# Mutations in a minibinder against a Microbulbifer DJ-1 family protein

The binder covers a patch of a Microbulbifer DJ-1 family protein where the N-terminus, several loops, short stretches of strand and the end of a helix come together. This surface mixes charged and hydrophobic side chains with accessible backbone groups.

Target sequence: MPKILIPVADGNEDIETIAIYDILSRTEAELALASIMPSRRITTLRNLVIEAPCSIEDCLDSTWDLIALPGGKEGAEQMHNSAPLIKLIREQLESGRWLGAICTAPVIVLGRQGLITNFKATCYKTFRSELSQYVKETSDQRVVVDRNLVTSQSPGTSIEFAFELVTCLFGKDLSKEIAQTVNVYLPPE

Starting minibinder, 67 residues: DPVAIYSAIFGFQMARDVDEPELRELLREYERRLRAALERSGATDENEQFRIANEVLIEIRRAAAAQ

Backbone model:
């Protein structure tokens, strides 16, 4: 059974956080939505208040098949500054296990830490020029898969991003099944 | 040897839910399928090889879950 870590911080983007969690929760995977803040109470970028089921400290000794990073500039800055989280991310990438990052997270969390120099990636449009300084190649595709790194652009690409993560872990058939259940259009194979 | 590289990467993902004798058999099956898949594709690009290696893992996991 795959294990999925979704870190969450104050200032993470609402649509991105929930789309990742909601779509992945429809798989057989074990999900941990984990606060990186001192409290499990999270105030999102758009000022919703949610309570994360656990904290990052409970996740540090586990091995994750996927770590998926929501964006939101302020939330990504919190993630960038979390030494325990950055250590998990570095280990994830080096091991070949899946890492997902959307919106500003590819730049703020990964690029600024020097973690993706040999990858092809995308990010939020206004950060694309900065991303180009940190990666082998940037792309304008809505979801970009390069080996074990999956990146995407914005709240508007969040559902597509989440379904690509399902495809990476479980294959296309499960993605199509879930997409039919939630009535979402997915691009043809 | 790309088979050895991807067996090391993806073998961990099989180990979580199976006993050691079953894991050995699954790893042998993985290596056999991966070698065949890489040979059929002729893939030399690292991203394409990774995708193929991942698809073989998914196939084995699906077959194991069906038992």
């Amino acid at each position: 059974m795959p294990k999925i870590l979704i870190p969450v911080a104050d200032g993470n983007e609402d649509i991105e956080t929930i789309a990742i969690y909601d779509i992945l929760s429809r798989t057989e995977a074990e999900l941990a939505l984990a606060s990186i803040m001192p409290s499990r109470r999270i105030t999102t970028l758009r000022n919703l208040v949610i309570e994360a089921p656990c904290s990052i400290e409970d996740c540090l000794d586990s091995t994750w098949d996927l770590i998926a990073l929501p964006g939101g500039k302020e939330g990504a800055e919190q993630m960038h500054n979390s030494a325990p989280l950055i250590k998990l991310i570095r280990e994830q990438l080096e091991s070949g296990r899946w890492l997902g990052a959307i919106c500003t997270a590819p730049v703020i969390v990964l690029g600024r830490q020097g973690l993706i120099t040999n990858f092809k990636a995308t990010c939020y449009k206004t950060f694309r020029s900065e991303l180009s300084q940190y990666v082998k190649e940037t792309s304008d595709q809505r979801v970009v898969v390069d080996r074990n790194l999956v990146t995407s652009q914005s709240p508007g690409t969040s559902i597509e991003f989440a379904f690509e993560l399902v495809t990476c872990l479980f294959g296309k058939d499960l993605s199509k099944e879930i997409a039919q259940t939630v009535n979402v259009y997915l691009p043809p194979e | 040897d790309p088979v050895a590289i991807y067996s090391a990467i993806f073998g961990f993902q099989m180990a979580r839910d199976v006993d050691e004798p079953e894991l050995r058999e699954l790893l042998r099956e993985y290596e056999r399928r991966l070698r065949a898949a890489l040979e059929r594709s002729g893939a030399t690009d690292e991203n394409e090889q990774f995708r193929i290696a991942n698809e073989v893992l998914i196939e084995i996991r699906r077959a194991a879950a069906a038992q």

All structures and binding outcomes here are computed rather than measured.

On binder helix 1, Ile9 rests on target Gly96 and Phe12 on target Thr63 and Arg97, while Arg16 forms a salt bridge with target Asp65. On binder helix 3, Glu46 pairs with target Arg147, Phe50 and Asn54 lie against target Trp98, Ile58 covers target Leu169 to Gly171, and Arg61 also pairs with target Asp65. Each mutant is made from, and compared with, the best design so far, called the template.

## 1. Phe12Pro + Glu46Gly + Ile58Thr

In the Phe12Pro + Glu46Gly + Ile58Thr mutant, predicted binding is far weaker than in the template. No reliable pose emerges, so the new contacts are unknown. Proline and glycine both tend to destabilize helices, glycine cannot pair with target Arg147, and threonine offers less hydrophobic surface to target Leu169 and Phe170. Any of these could contribute.

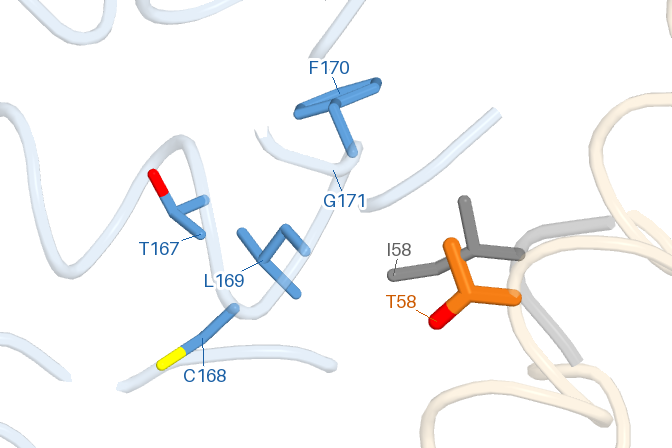
Ile58Thr is overlaid on the template pose near target Leu169 and Phe170, with the old side chain gray, the new one orange and target residues blue. Here and below, any dashes link polar atoms that lie close in one sampled model; only those that persist from model to model count as bonds in the text.

## 2. Phe12Ile + Glu46Val

All told, the Phe12Ile + Glu46Val mutant is predicted to bind more weakly. Binder Ile12 only grazes target Thr63 and Arg97, where the phenyl ring packs in the template. Binder Val46 still lies against target Arg147 but has no charge for a salt bridge. The two losses cannot be separated here.

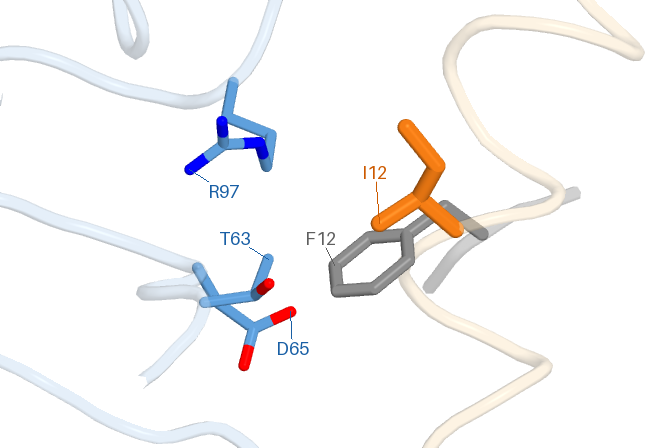
Phe12Ile is shown beside target Thr63, Asp65 and Arg97.

## 3. Glu46Asp + Phe50Ile + Arg61Glu

The predicted consequence of Glu46Asp + Phe50Ile + Arg61Glu is greatly weakened binding. The binder cannot be placed with confidence. The mutations shorten the acid that reaches target Arg147, remove the ring lying against target Trp98, Arg147 and Asn148, and turn a partner of target Asp65 into a like charge. Both poorer packing and repulsion are plausible.

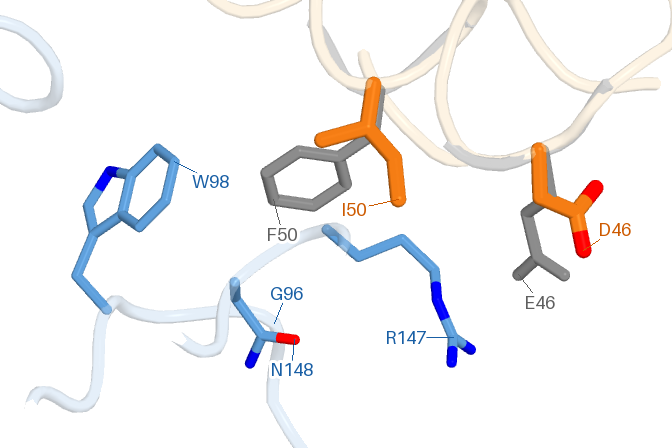
Phe50Ile and Glu46Asp are overlaid on the template pose near target Trp98, Arg147 and Asn148.

## 4. Asp17Asn + Glu46Gln + Arg61Ile

Following Asp17Asn + Glu46Gln + Arg61Ile, the modelled complex is less stable. Binder Gln46 hydrogen-bonds to target Arg147 in place of the salt bridge, Ile61 has no lasting contact, and Asn17 lacks the hydrogen bond to the target Met1 backbone.

Elsewhere, binder Arg16 gains contacts with target Met1 and Pro2, but binder Asn54 and Ile58 lose their packing against target Trp98 and Leu169, respectively. The gains apparently do not offset the lost charge pairing and packing.

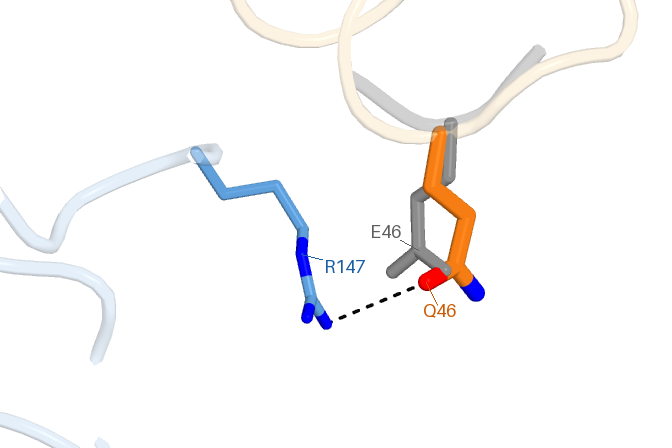
Glu46Gln is shown with target Arg147.

## 5. Phe12Glu + Met14Leu

Following Phe12Glu + Met14Leu, the binder is expected to bind more strongly, and this mutant becomes the template. The contacts do not explain the gain. Binder Glu12 gives up the packing against target Thr63 and Arg97, and position 14 has no persistent contact before or after. Binder Arg16 shifts its packing from target Lys3 to Thr63, while binder Asp17 loses its hydrogen bond to target Met1.

Glutamate may suit the charge of nearby target Arg97, or leucine may help the fold. In either case, the ring at binder position 12 is dispensable.

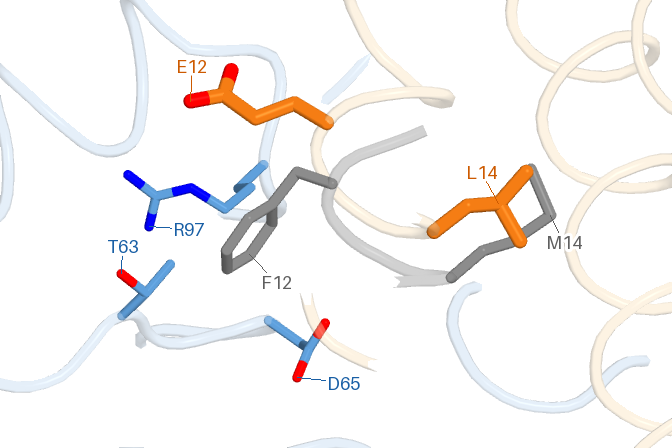
Phe12Glu and Met14Leu are shown with target Thr63, Asp65 and Arg97.

## 6. Glu46Met + Phe50Tyr + Arg61Lys

In the Glu46Met + Phe50Tyr + Arg61Lys mutant, the computed association is far weaker than in the template. Binder Tyr50 keeps the ring contacts and adds a hydrogen bond to the target Gly96 backbone. However, binder Met46 merely packs against target Arg147, Lys61 fails to hold target Asp65 despite its charge, and Arg16 no longer rests on target Thr63. The lost salt bridges are a likely cause, although a cost from tyrosine cannot be excluded.

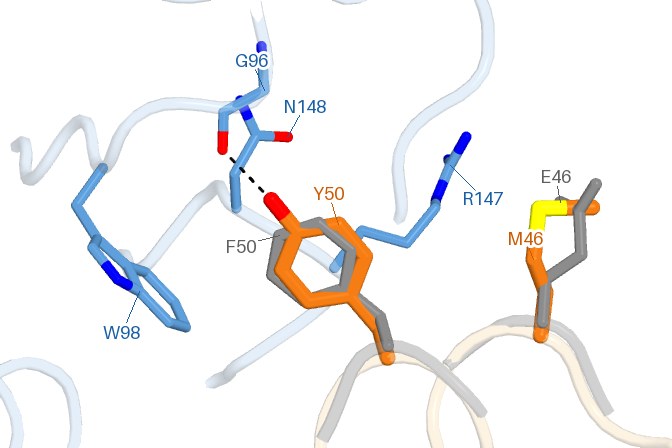
Phe50Tyr and Glu46Met are shown with target Gly96, Trp98, Arg147 and Asn148.

## 7. Ile9His + Ile58Met

All told, the Ile9His + Ile58Met mutant is predicted to bind far more weakly. It has no dependable pose. In the template, binder Ile9 lies on target Gly96 and binder Ile58 on target Leu169 and Phe170. Compact hydrophobic side chains may fit these sites better than a polar ring or a longer, flexible methionine.

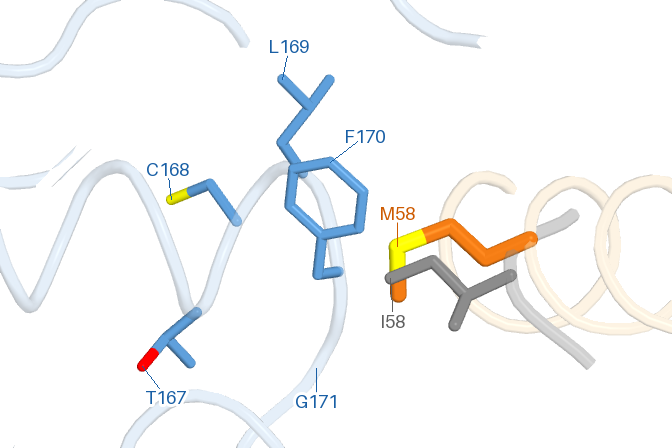
Ile58Met is shown beside target Thr167 to Gly171.

## 8. Gln13Lys + Arg16Leu + Ile58Ala

The computed consequence of Gln13Lys + Arg16Leu + Ile58Ala is a large loss of binding. With the new placement uncertain, only the old contacts suggest why. Binder Lys13 puts a positive charge where glutamine touches target Arg97, Leu16 cannot form the salt bridge to target Asp65, and Ala58 is probably too small to cover target Leu169 and Phe170.

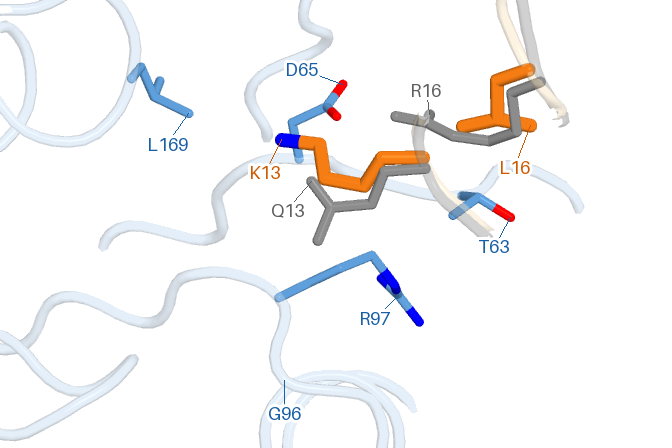
Gln13Lys and Arg16Leu are overlaid on the template pose near target Thr63, Asp65 and Arg97.

## 9. Ala8Arg + Pro21Ala + Leu57Phe

Following Ala8Arg + Pro21Ala + Leu57Phe, the modelled complex is more stable, and all three mutations enter the template. None of these positions holds a contact with the target before or after. Instead, binder Arg61 and Arg62 gain hydrogen bonds to the backbones of target Leu169 and Phe170, respectively. Binder Arg61 releases target Asp65, and binder Arg16 loses its packing against target Thr63.

The C-terminal end of a helix exposes carbonyl groups that suit arginine. Removing a proline from binder helix 2 or enlarging residue 57 might steer the arginines there, but no mutation can be credited alone.

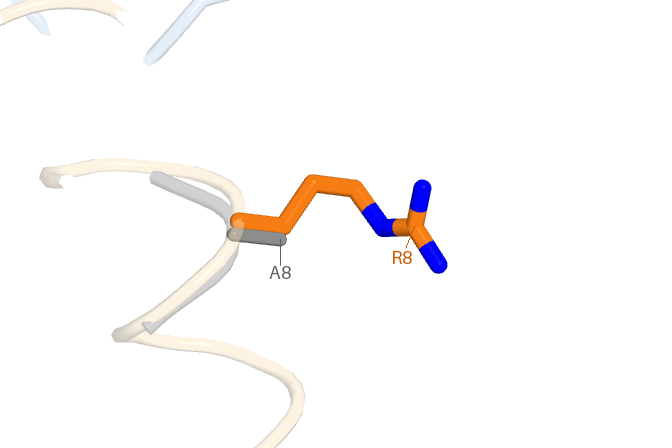
Ala8Arg is shown with no target residue close enough to draw.

## 10. Gln13Tyr + Phe50Asn + Ile58Leu

Following Gln13Tyr + Phe50Asn + Ile58Leu, the binder is expected to bind far more weakly. It also adopts a different pose. Binder Asn50 lacks the contact with target Trp98 and hydrogen-bonds to the backbones of target Val145 and Arg147. Binder residue 58 moves from target Leu169 and Phe170 to Arg97, while binder residue 13 moves from target Arg97 to Gly96 and Asn148. The new polar contacts seem a poor substitute for the original hydrophobic fit.

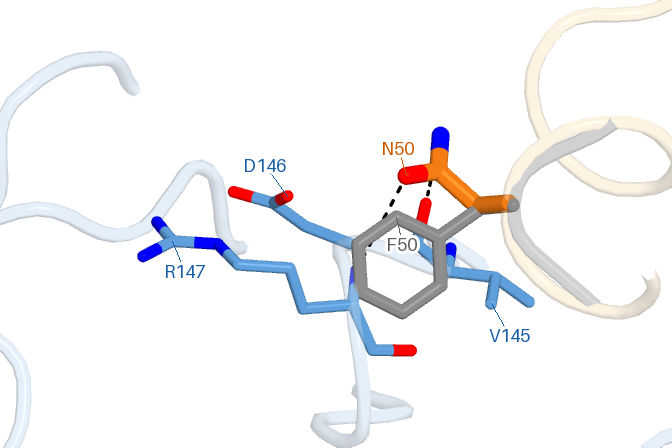
Phe50Asn is shown near target Val145, Asp146 and Arg147, with the template overlaid on the new pose.

## 11. Ile5Arg + Gly11Arg + Asp17Met

In the Ile5Arg + Gly11Arg + Asp17Met mutant, predicted binding is stronger than in the template, and all three mutations are carried forward. Binder positions 5 and 11 remain without a stable target contact, and Met17, like the aspartate it replaces, only brushes target Met1.

The contacts change elsewhere. Binder Glu12 now packs against and hydrogen-bonds to target Thr63, binder Gln13 shifts from target Arg97 to Pro2, and binder Arg62 loses its bond to target Phe170. Replacing glycine may steady helix 1, although this mutant does not isolate that effect.

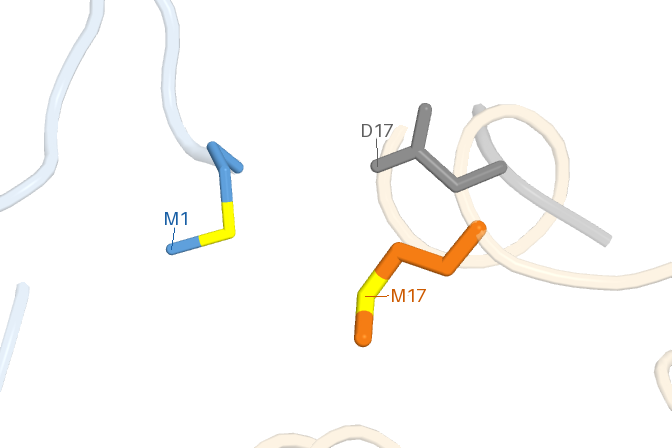
Asp17Met is shown near target Met1, with the previous template overlaid on the new pose.

## 12. Asn54Gln + Ile58Tyr

All told, the Asn54Gln + Ile58Tyr mutant is computed to bind far more weakly. No trustworthy pose results. In the template, binder Asn54 lies against target Trp98 and hydrogen-bonds to the target Cys168 backbone. Glutamine's extra methylene may misplace that amide, and tyrosine, one helical turn away, may crowd target Leu169 and Phe170.

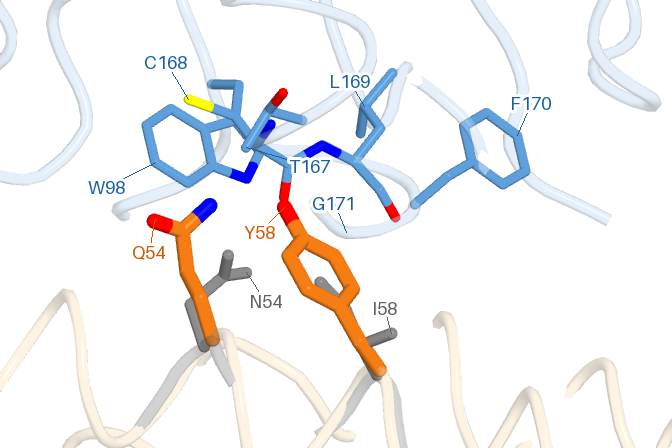
Ile58Tyr and Asn54Gln are overlaid on the template pose near target Trp98, Cys168, Leu169 and Phe170.

## 13. Glu46Asp + Phe50Gln + Arg61Lys

The predicted consequence of Glu46Asp + Phe50Gln + Arg61Lys is sharply weakened binding. The binder's placement is unresolved. Both charges are preserved, but binder Asp46 may fall short of target Arg147, and Lys61 may not reproduce arginine's contacts with target Pro2 and Leu169. Binder Gln50 also replaces the flat hydrophobic face against target Trp98 with a polar amide.

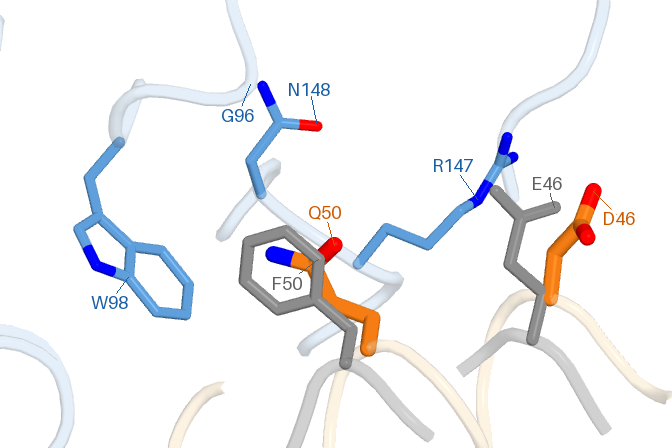
Phe50Gln and Glu46Asp are shown with target Trp98, Arg147 and Asn148.

## 14. Arg16His + Phe50Gln + Ile58Tyr

Following Arg16His + Phe50Gln + Ile58Tyr, the modelled complex is far less stable. Its geometry is too uncertain to assign contacts. Histidine is shorter than arginine and mostly neutral, so it is unlikely to span target Met1, Lys3 and Asp65 as binder Arg16 does. Phe50Gln and Ile58Tyr again alter the hydrophobic contacts of helix 3, so both contacting helices may be affected.

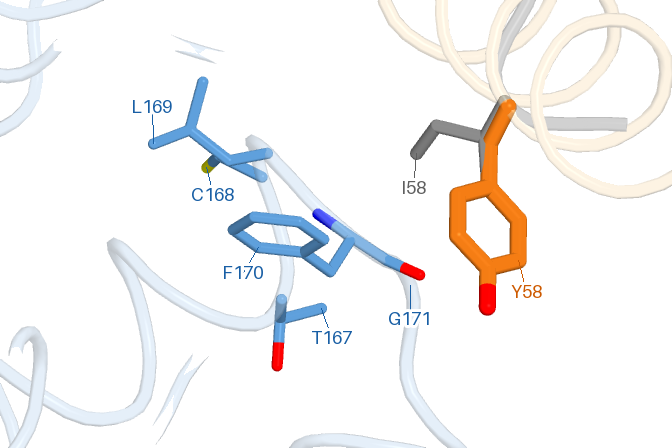
Ile58Tyr is overlaid on the template pose beside target Thr167 to Gly171.

## 15. Ile9Glu + Met17Trp + Arg61His

Following Ile9Glu + Met17Trp + Arg61His, the binder is expected to bind far more weakly. No well-defined pose is found. Binder Glu9 would bring a charge against target Gly96, which has no side chain to pair with it, and His61 may be too short to reach the target Leu169 backbone. The effect of the bulky Trp17, at a binder position that scarcely meets target Met1, is unclear.

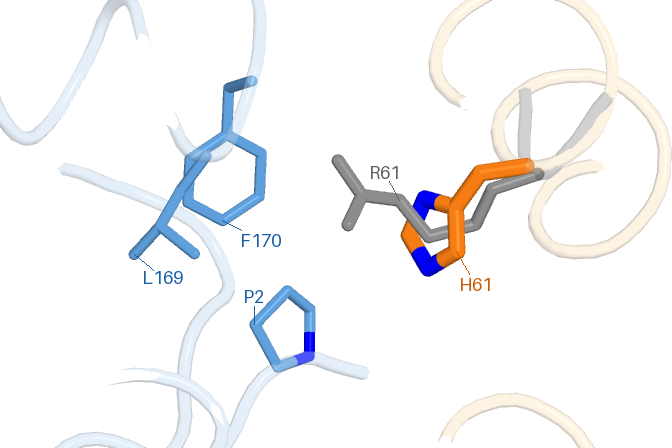
Arg61His is overlaid on the template pose near target Pro2, Leu169 and Phe170.

## The final design and the target's preferences

The best design overall is mutant 11, which is predicted to bind far more strongly than the starting design. It carries Ile5Arg + Ala8Arg + Gly11Arg + Phe12Glu + Met14Leu + Asp17Met + Pro21Ala + Leu57Phe.

Final sequence: DPVARYSRIFREQLARMVDEAELRELLREYERRLRAALERSGATDENEQFRIANEVFIEIRRAAAAQ

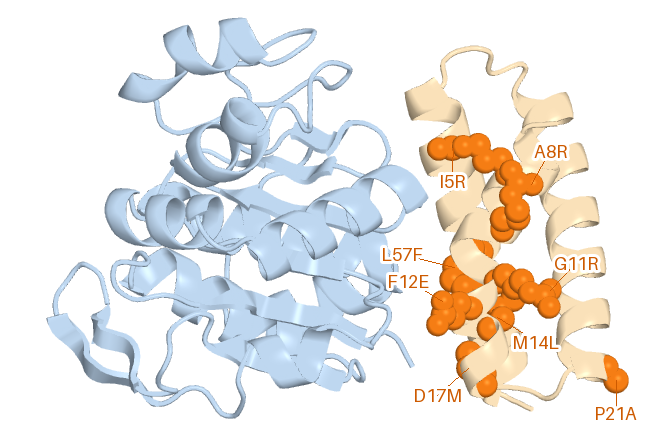
The final complex is shown with the target pale blue, the binder pale orange and the side chains that differ from the start as orange spheres.

Because every mutant combines mutations, preferences at single positions are inferences. On binder helix 3, the predictions favor a phenyl ring at position 50 against target Trp98, Arg147 and Asn148, and isoleucine at 58 against target Leu169 and Phe170. Every mutant that alters either fares far worse. Around these, they favor glutamate at 46 for target Arg147, short amides at 47 and 54 for the backbones of target Val145, Arg147 and Cys168, and arginine at 61 for target Pro2 and Leu169. Binder Asn47 is never varied, so its role rests on contacts alone.

On binder helix 1, the predictions favor a compact hydrophobic residue at 9 over target Gly96, with glutamine at 13 and arginine at 16 engaging target Asp65 and the target's N-terminus. Position 12 accepts glutamate, which in the final design hydrogen-bonds to target Thr63.

The predictions argue against removing or reversing the charges at binder positions 16, 46 and 61, putting polar residues at 9, 50 or 58, and introducing proline or glycine into the contacting helices. Even conservative replacements at the main contacts appear only in poorer mutants. The predicted gains come from keeping those residues and changing positions at the edge of the interface or away from it.